The target is a glutaredoxin domain-containing protein from Opitutaceae.

Target sequence: MPRVLRPVLYVAPGSSSCLESIRMLTEAQVDYVQHDVSREPAARSALLHEIGRLTVPTLVWGRHTLVDYCDWELVQFVRQHRPRG

Starting minibinder: SKEERIANTLRRMGFTVIRIEKLKKGEAEKQYNNFIPEEFRDYETAFRVTVRDKDGRRKRIFVPADAKDIEKEVEELVREREEFMKSA

The two are predicted to dock like this:
Amino acid sequence: MPRVLRPVLYVAPGSSSCLESIRMLTEAQVDYVQHDVSREPAARSALLHEIGRLTVPTLVWGRHTLVDYCDWELVQFVRQHRPRG
Amino acid sequence: SKEERIANTLRRMGFTVIRIEKLKKGEAEKQYNNFIPEEFRDYETAFRVTVRDKDGRRKRIFVPADAKDIEKEVEELVREREEFMKSA
Repeated sequence: MPRVLRPVLYVAPGSSSCLESIRMLTEAQVDYVQHDVSREPAARSALLHEIGRLTVPTLVWGRHTLVDYCDWELVQFVRQHRPRG
Repeated sequence: SKEERIANTLRRMGFTVIRIEKLKKGEAEKQYNNFIPEEFRDYETAFRVTVRDKDGRRKRIFVPADAKDIEKEVEELVREREEFMKSA
């Protein structure tokens, strides 16, 4: 069976916004992949390809990408993408 | 103005208002890479409101431009997000 694409969170050290995103995704039990663009050249290249710049945090989920977001925007994004019964 | 009513309500709730932008649905879709909050999908126009909370964190909400009771709508939107943040 093909696997559903997991969301990808691009982060960098020293960003309070990135730490908040990690906390919120973890608390919401979202199964995501985290990449550090300052330490992973492939992740840096992928982010540049995705949005044309190295803005973090950036969350890619399916066909949607959330850039330059706040916690309220992240919550709504997660609710709209996560199936819940 | 509706903008002043939105800003005054948010200030009473403890936020600093950074920006209020009146946007059409298509403009918001382009700016947010196709993410549109559910509330905005039922309206042609909304205010995109950017604020800063007491901790200095930037927050953003969308307020329907034709809400019947703007103050109540803003209060409910904020309360819902704050409550979800507590439970998340």

Every structure here, and every verdict on whether binding rises, falls or holds, is computed rather than measured.

The starting design has no reliable pose, so its Arg81 and Ala88 have no contacts to assign. Are R81N and A88W positive, negative or null for affinity?

Prediction: Strongly positive, most likely, and this variant becomes the baseline. Asn81 rests on target Trp72 and hydrogen-bonds to Gln76. Trp88 nestles against target Met24, Ala28, Val75 and Val78 and hydrogen-bonds to the Met24 backbone. A large ring plausibly suits that hydrophobic patch, though either mutation could be responsible.

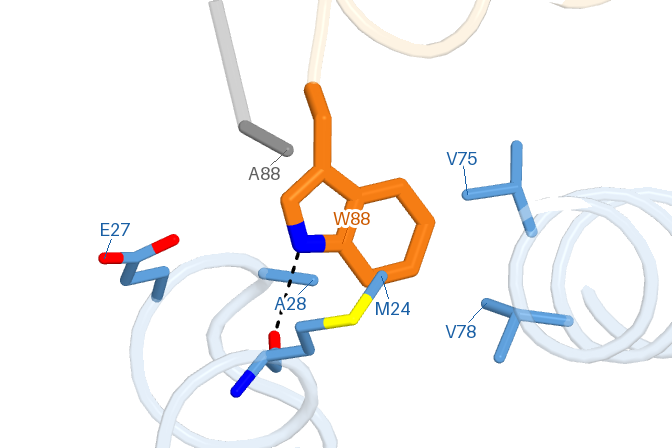
A88W beside target Met24, Ala28, Val75 and Val78, with the old side chain gray, the new one orange and target residues blue. Here and below, any dashes link polar atoms that lie close in one sampled model; only those that persist from model to model count as bonds in the text.

Binder Pro37 grazes target Gln80, Lys59 forms a salt bridge with Asp71, and both Lys59 and Asn81 lean on Trp72. Do P37A, K59A and N81L compromise recognition?

Prediction: Yes, severely. No reliable pose remains, perhaps because the salt bridge and Asn81's hydrogen bond disappear together.

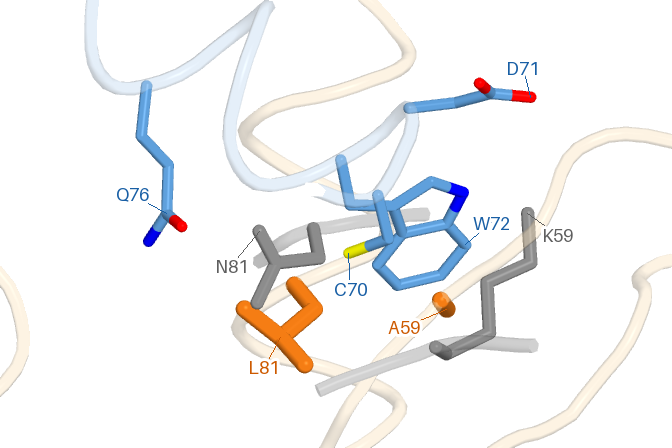
K59A and N81L near target Asp71, Trp72 and Gln76.

Could K59L, N81R and W88A, which replace residues touching target Asp71, Trp72 and the Met24 patch, weaken the interaction?

Prediction: Yes, probably by a lot. This is the starting design with Leu59 added, and it likewise finds no convincing fit.

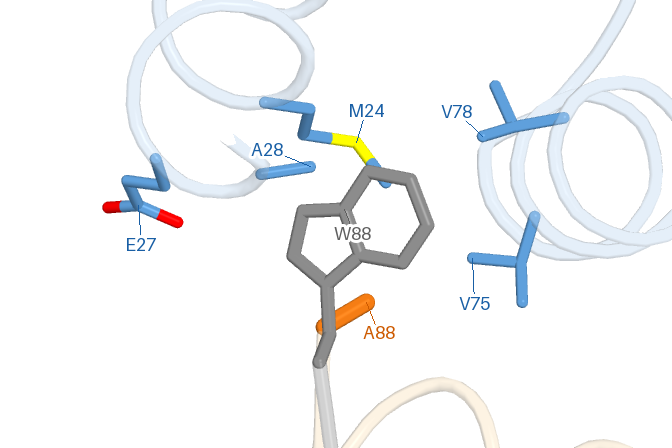
W88A, overlaid on the earlier pose, near target Met24, Ala28 and Val78.

Binder Phe15 touches target Trp72, Met85 touches Met24, Asp71 and Trp72, and Phe40 has no consistent partner. How do F15V, F40H and M85H rate for affinity?

Prediction: Strongly negative, with no dependable pose. Thinner hydrophobic cover around target Trp72 may be the cause, but the three effects cannot be separated.

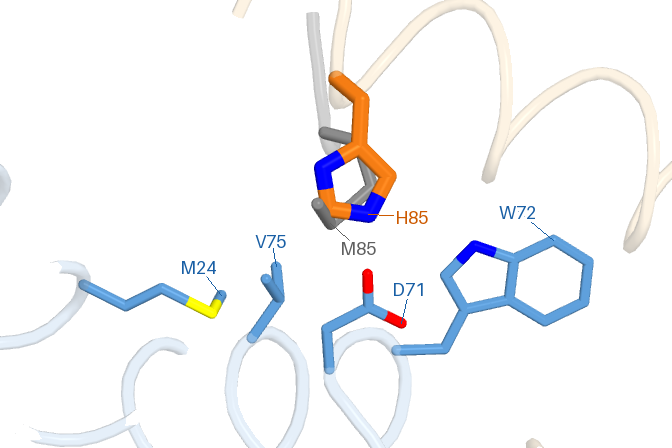
M85H, overlaid on the earlier pose, near target Met24, Asp71 and Trp72.

Binder Asn81 bonds to target Gln76, while Trp88 covers the Met24 patch. Do N81Y and W88A compromise recognition?

Prediction: Yes, badly, and the pose becomes uncertain. Alanine is presumably too small to cover the patch, and tyrosine may be too bulky to stand in for asparagine.

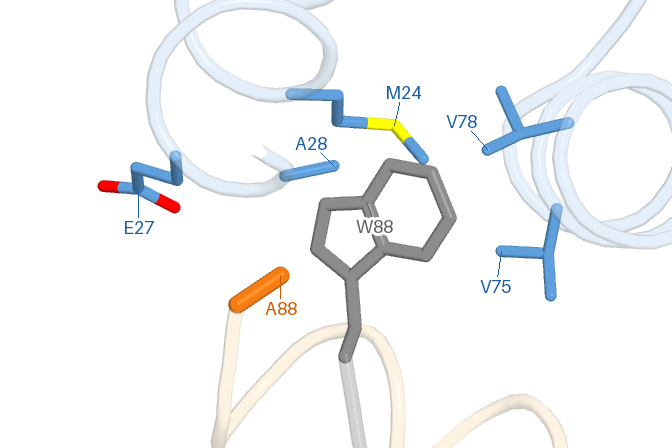
W88A near target Met24, Ala28, Val75 and Val78.

Arg60, on the binder's third strand, pairs with target Glu73 and hydrogen-bonds to the Asp68 backbone. Could R60I weaken the interaction?

Prediction: Unlikely; it should stay similar, and the baseline keeps arginine. Ile60 still lies against Glu73, suggesting that the polar bonds are dispensable.

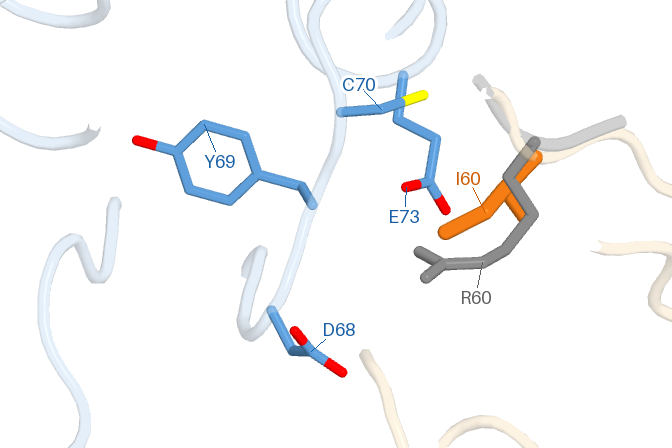
R60I near target Asp68 and Glu73.

Met85, on the binder's third helix, sits against target Met24, Asp71 and Trp72. Is M85R positive, negative or null for affinity?

Prediction: Positive, most likely, and it joins the baseline. Arg85 keeps touching Met24 and forms salt bridges with target Glu20 and Asp71. Its long stem and charged tip seem to suit a hydrophobic patch edged with acids. Nearby, binder Glu82 gains contact with Trp72, while Phe84 leaves target Val75 and Gln76.

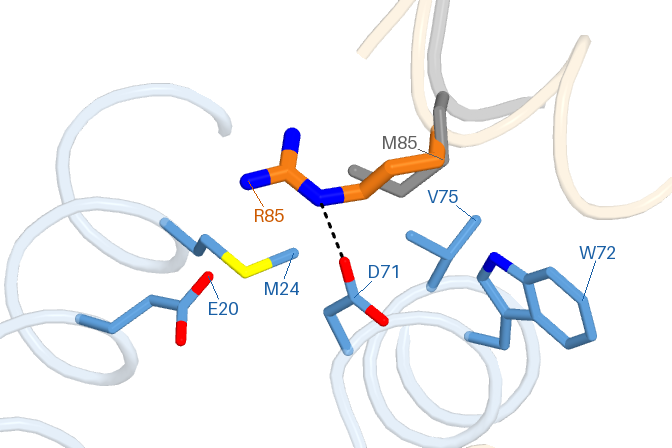
M85R near target Glu20, Met24 and Asp71.

Does E82P, at the helical binder position now touching target Trp72, compromise recognition?

Prediction: Yes, severely, leaving no trustworthy pose. Proline lacks the backbone hydrogen a helix needs, so it probably distorts the segment carrying binder Asn81 and Arg85.

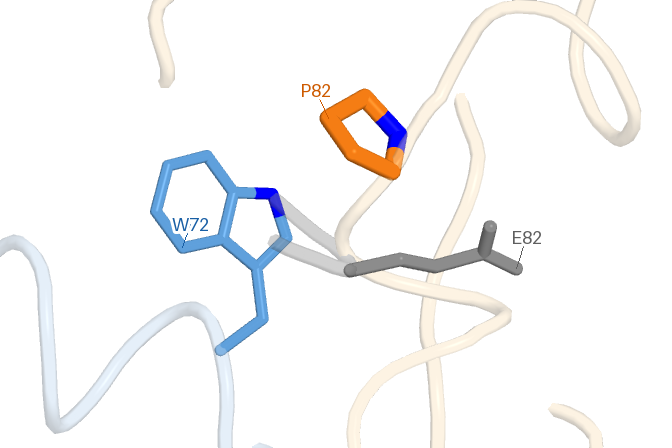
E82P beside target Trp72.

Phe35, in a binder loop, contacts target His64, Gln76, Phe77, Gln80 and His81, while binder Ile61 meets Trp72. Could F35P and I61V weaken the interaction?

Prediction: Unlikely; it should stay similar, and the baseline stands. Val61 still reaches Trp72, but Pro35 makes no lasting contact and its loop neighbours lose their hold on target Thr65 and Leu66. This loop apparently contributes little.

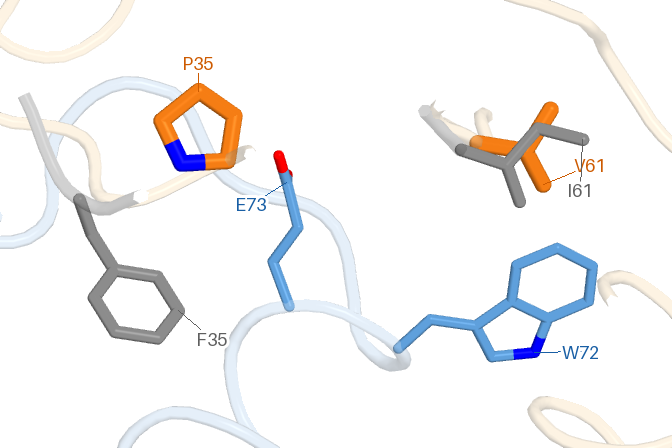
F35P and I61V near target Trp72 and Glu73, with the old binder overlaid on the new pose.

Glu38, in the same binder loop, hydrogen-bonds through its backbone to target Gln80. How does E38L rate for affinity?

Prediction: Null, most likely, so it is not kept. Leu38 only brushes target Gln76 and Gln80, probably burying too little surface to matter.

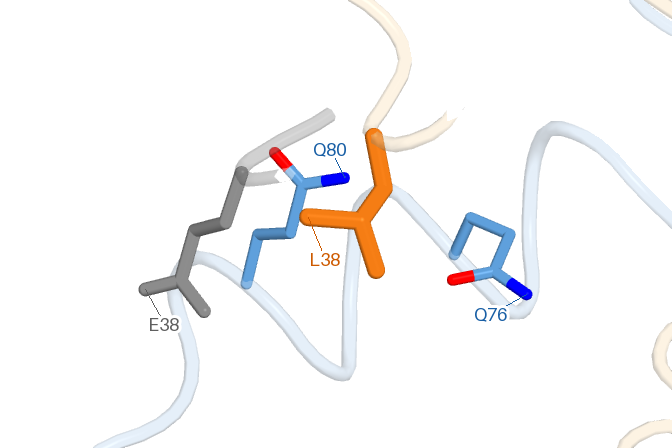
E38L near target Gln76 and Gln80.

Binder Lys59 and Arg85 both pair with target Asp71, Arg85 also reaches Glu20, and Glu4 has no regular partner. Do E4R, K59I and R85M compromise recognition?

Prediction: Yes, heavily, and no reliable pose emerges. Methionine at 85 supported a pose earlier, so suspicion falls on losing Lys59 as well, though E4R cannot be excluded.

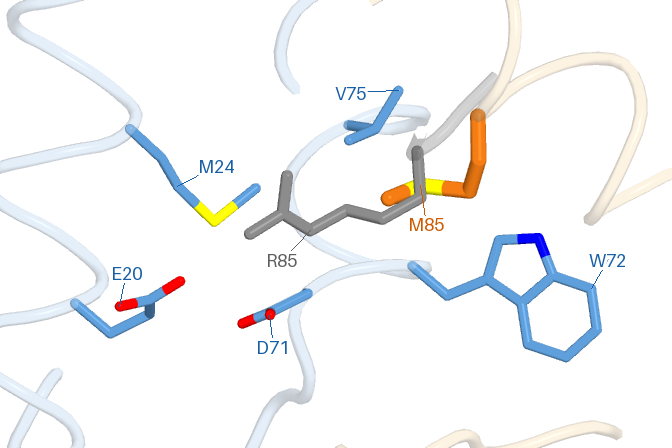
R85M near target Glu20, Met24 and Asp71.

Ile36, in the binder loop, makes no lasting target contact. Could I36H weaken the interaction?

Prediction: Unlikely; binding should hold, and the baseline is unchanged. His36 skims target Gln80 and binder Phe35 shuffles partners, as might be expected of a tolerant loop.

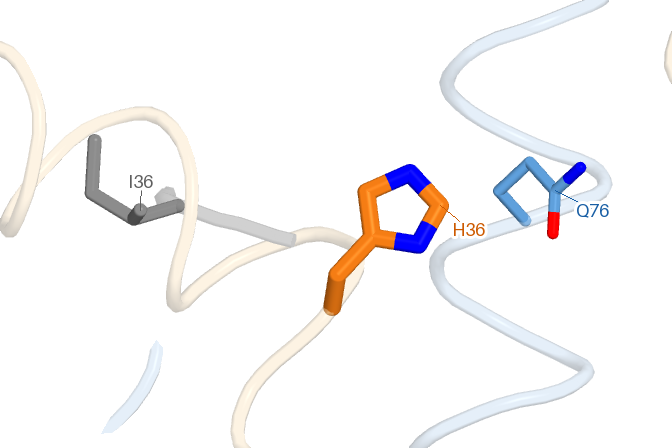
I36H near target Gln76, with the old binder overlaid on the new pose.

Binder Arg60 still bonds to target Glu73 and the Asp68 backbone. Is R60M positive, negative or null for affinity?

Prediction: Most likely null, and it is not adopted. Met60 lies along target Tyr69, Cys70 and Glu73, while binder Arg48 takes over the Glu73 salt bridge, which may even out the exchange.

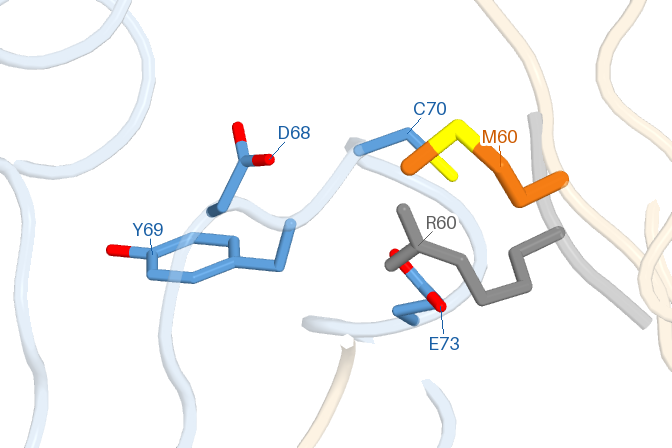
R60M near target Tyr69, Cys70 and Glu73.

On the binder's third helix, Phe84 touches target Arg79 and Glu80 has no stable partner. Do E80K and F84M, combined with R60I opposite target Glu73, compromise recognition?

Prediction: No, recognition should improve, and all three enter the baseline. Ile60 contacts target Tyr69, Cys70 and Glu73, Met84 settles on Val75 and Gln76, and Lys80 stays free. Binder Arg48 gains bonds to target Asp68, and Gln31 to Arg53, while binder Arg57 loses its bridge to Glu20. R60I alone was neutral on an earlier baseline, so the gain may reflect methionine's flexible fit, added positive charge near an acidic surface, or the combination.

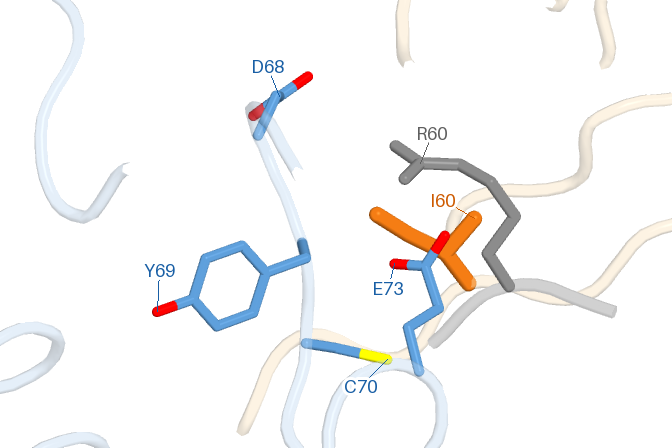
R60I near target Asp68, Tyr69, Cys70 and Glu73.

Binder Arg58 pairs with target Asp68 and bonds to the Tyr69 backbone, while binder loop residues Glu39 and Asp42 make no firm contact. Could E39S, D42G and R58K weaken the interaction?

Prediction: Probably not; it should stay similar, and the baseline holds. Lys58 loses the backbone bond but keeps the salt bridge, so positive charge may be enough here.

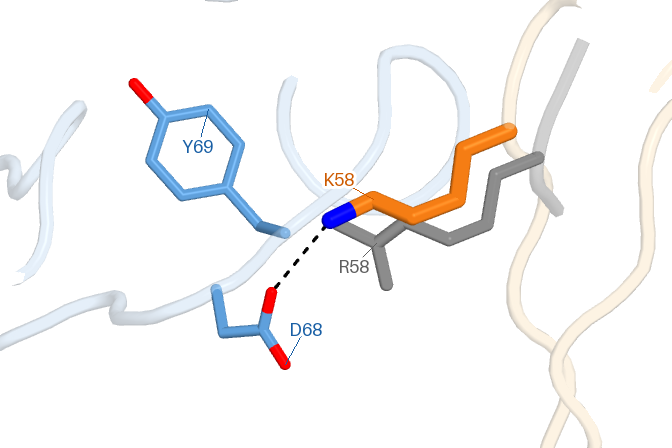
R58K near target Asp68 and Tyr69.

Binder Phe35 rests on target Gln76, Phe77 and Gln80, Arg58 pairs with Asp68, and Phe62 grazes Glu73. How do F35P, R58K and F62Y rate for affinity?

Prediction: Null, most likely, and none is kept. Pro35 touches target His64 and Phe77, Lys58 retains the bridge, and Tyr62 remains peripheral. Two conservative swaps and a forgiving loop could explain the result.

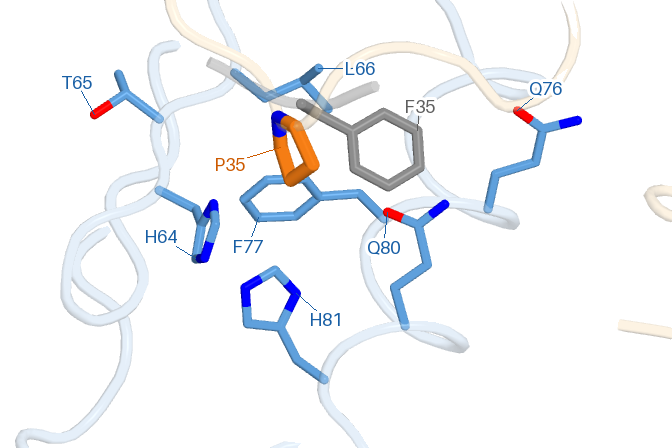
F35P near target His64, Gln76, Phe77 and Gln80.

Thr45, on the binder's second strand, has no consistent target contact. Does T45K compromise recognition?

Prediction: No, recognition looks unaffected, and the baseline stays. Lys45 finds no partner either, and the contacts that shift elsewhere seem to matter little.

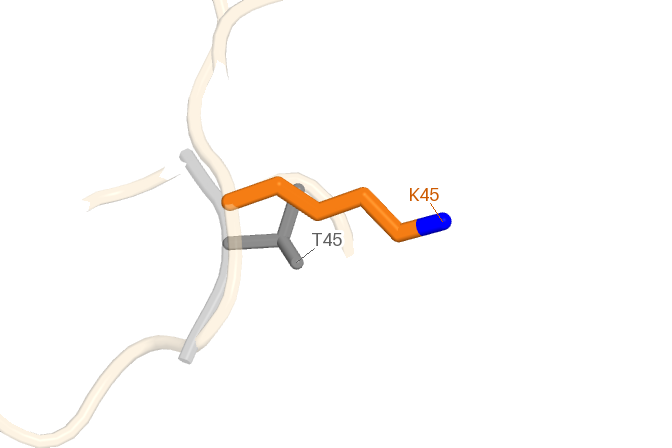
T45K, with no target residue close enough to draw.

Binder Arg85 now lies against target Met24 and Trp72 and pairs with Asp71. Could R85Q weaken the interaction?

Prediction: Yes, it likely weakens it greatly. Gln85 hydrogen-bonds to Asp71 and Trp72 but loses the salt bridge and the Met24 contact, and binder Met84 slips off target Val75. Glutamine seems to offer neither arginine's charge nor the hydrophobic reach that methionine had.

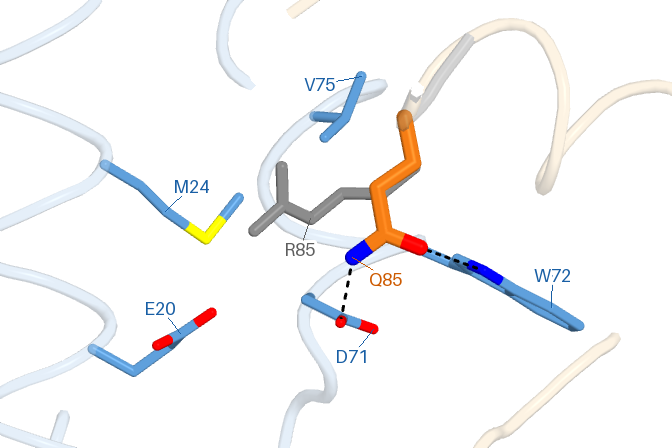
R85Q near target Met24, Asp71 and Trp72.

Binder Tyr32 brushes target Val67 and Asp68, Lys59 pairs with Asp71, and the binder's Lys59 and Val78 both touch Trp72. Are Y32M, K59H and V78I positive, negative or null for affinity?

Prediction: Strongly negative, most likely. Met32 finds target Ile51, and His59 keeps Trp72 but drops the salt bridge. Binder Ile78 and Phe15 leave Trp72, and Arg48 loses its bridge to Asp68. Mostly uncharged histidine is plausibly a poor substitute for lysine, though the other mutations may share the blame.

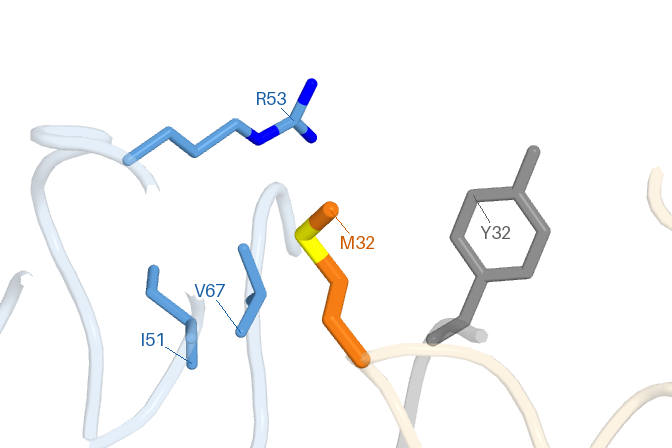
Y32M near target Ile51, Arg53 and Val67, with the old binder overlaid on the new pose.

The best design carries R60I, E80K, R81N, F84M, M85R and A88W. It is predicted to bind far better than the start, with a confidently modelled interface.

Final sequence: SKEERIANTLRRMGFTVIRIEKLKKGEAEKQYNNFIPEEFRDYETAFRVTVRDKDGRRKIIFVPADAKDIEKEVEELVRKNEEMRKSW

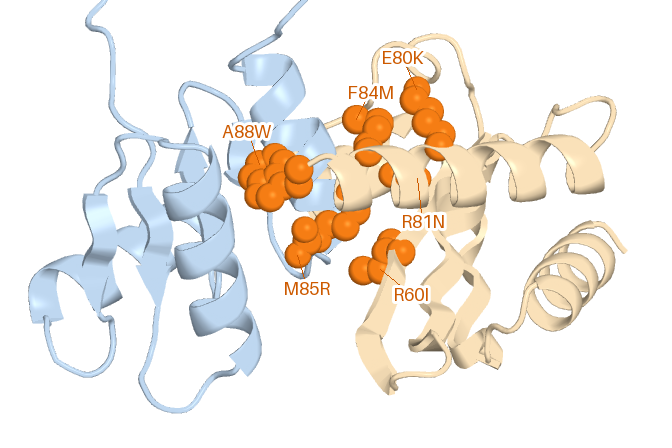
The final complex, with the target pale blue, the binder pale orange and side chains that differ from the start as orange spheres.

The predictions favor a binder that surrounds target Trp72, here using Phe15, Lys59, Ile61, Val78, Asn81, Glu82 and Arg85. They also favor positive side chains facing the target's acids, with binder positions 48 and 58 at Asp68, and 59 and 85 at Asp71. Arginine at 85 has the clearest support from single mutations. Evidence from combined mutations points to a large aromatic at 88 for the Met24 patch, a small hydrogen-bonding residue at 81 for target Gln76, and perhaps a flexible hydrophobic residue at 84.

Binder position 60 accepts arginine, isoleucine or methionine, and loop positions 35, 36 and 38 tolerate the changes tried without gain. The predictions argue against proline at 82 in the third helix and glutamine at 85. Every variant that replaces Lys59, Asn81 or Trp88 also fares far worse, although none of those residues is changed alone.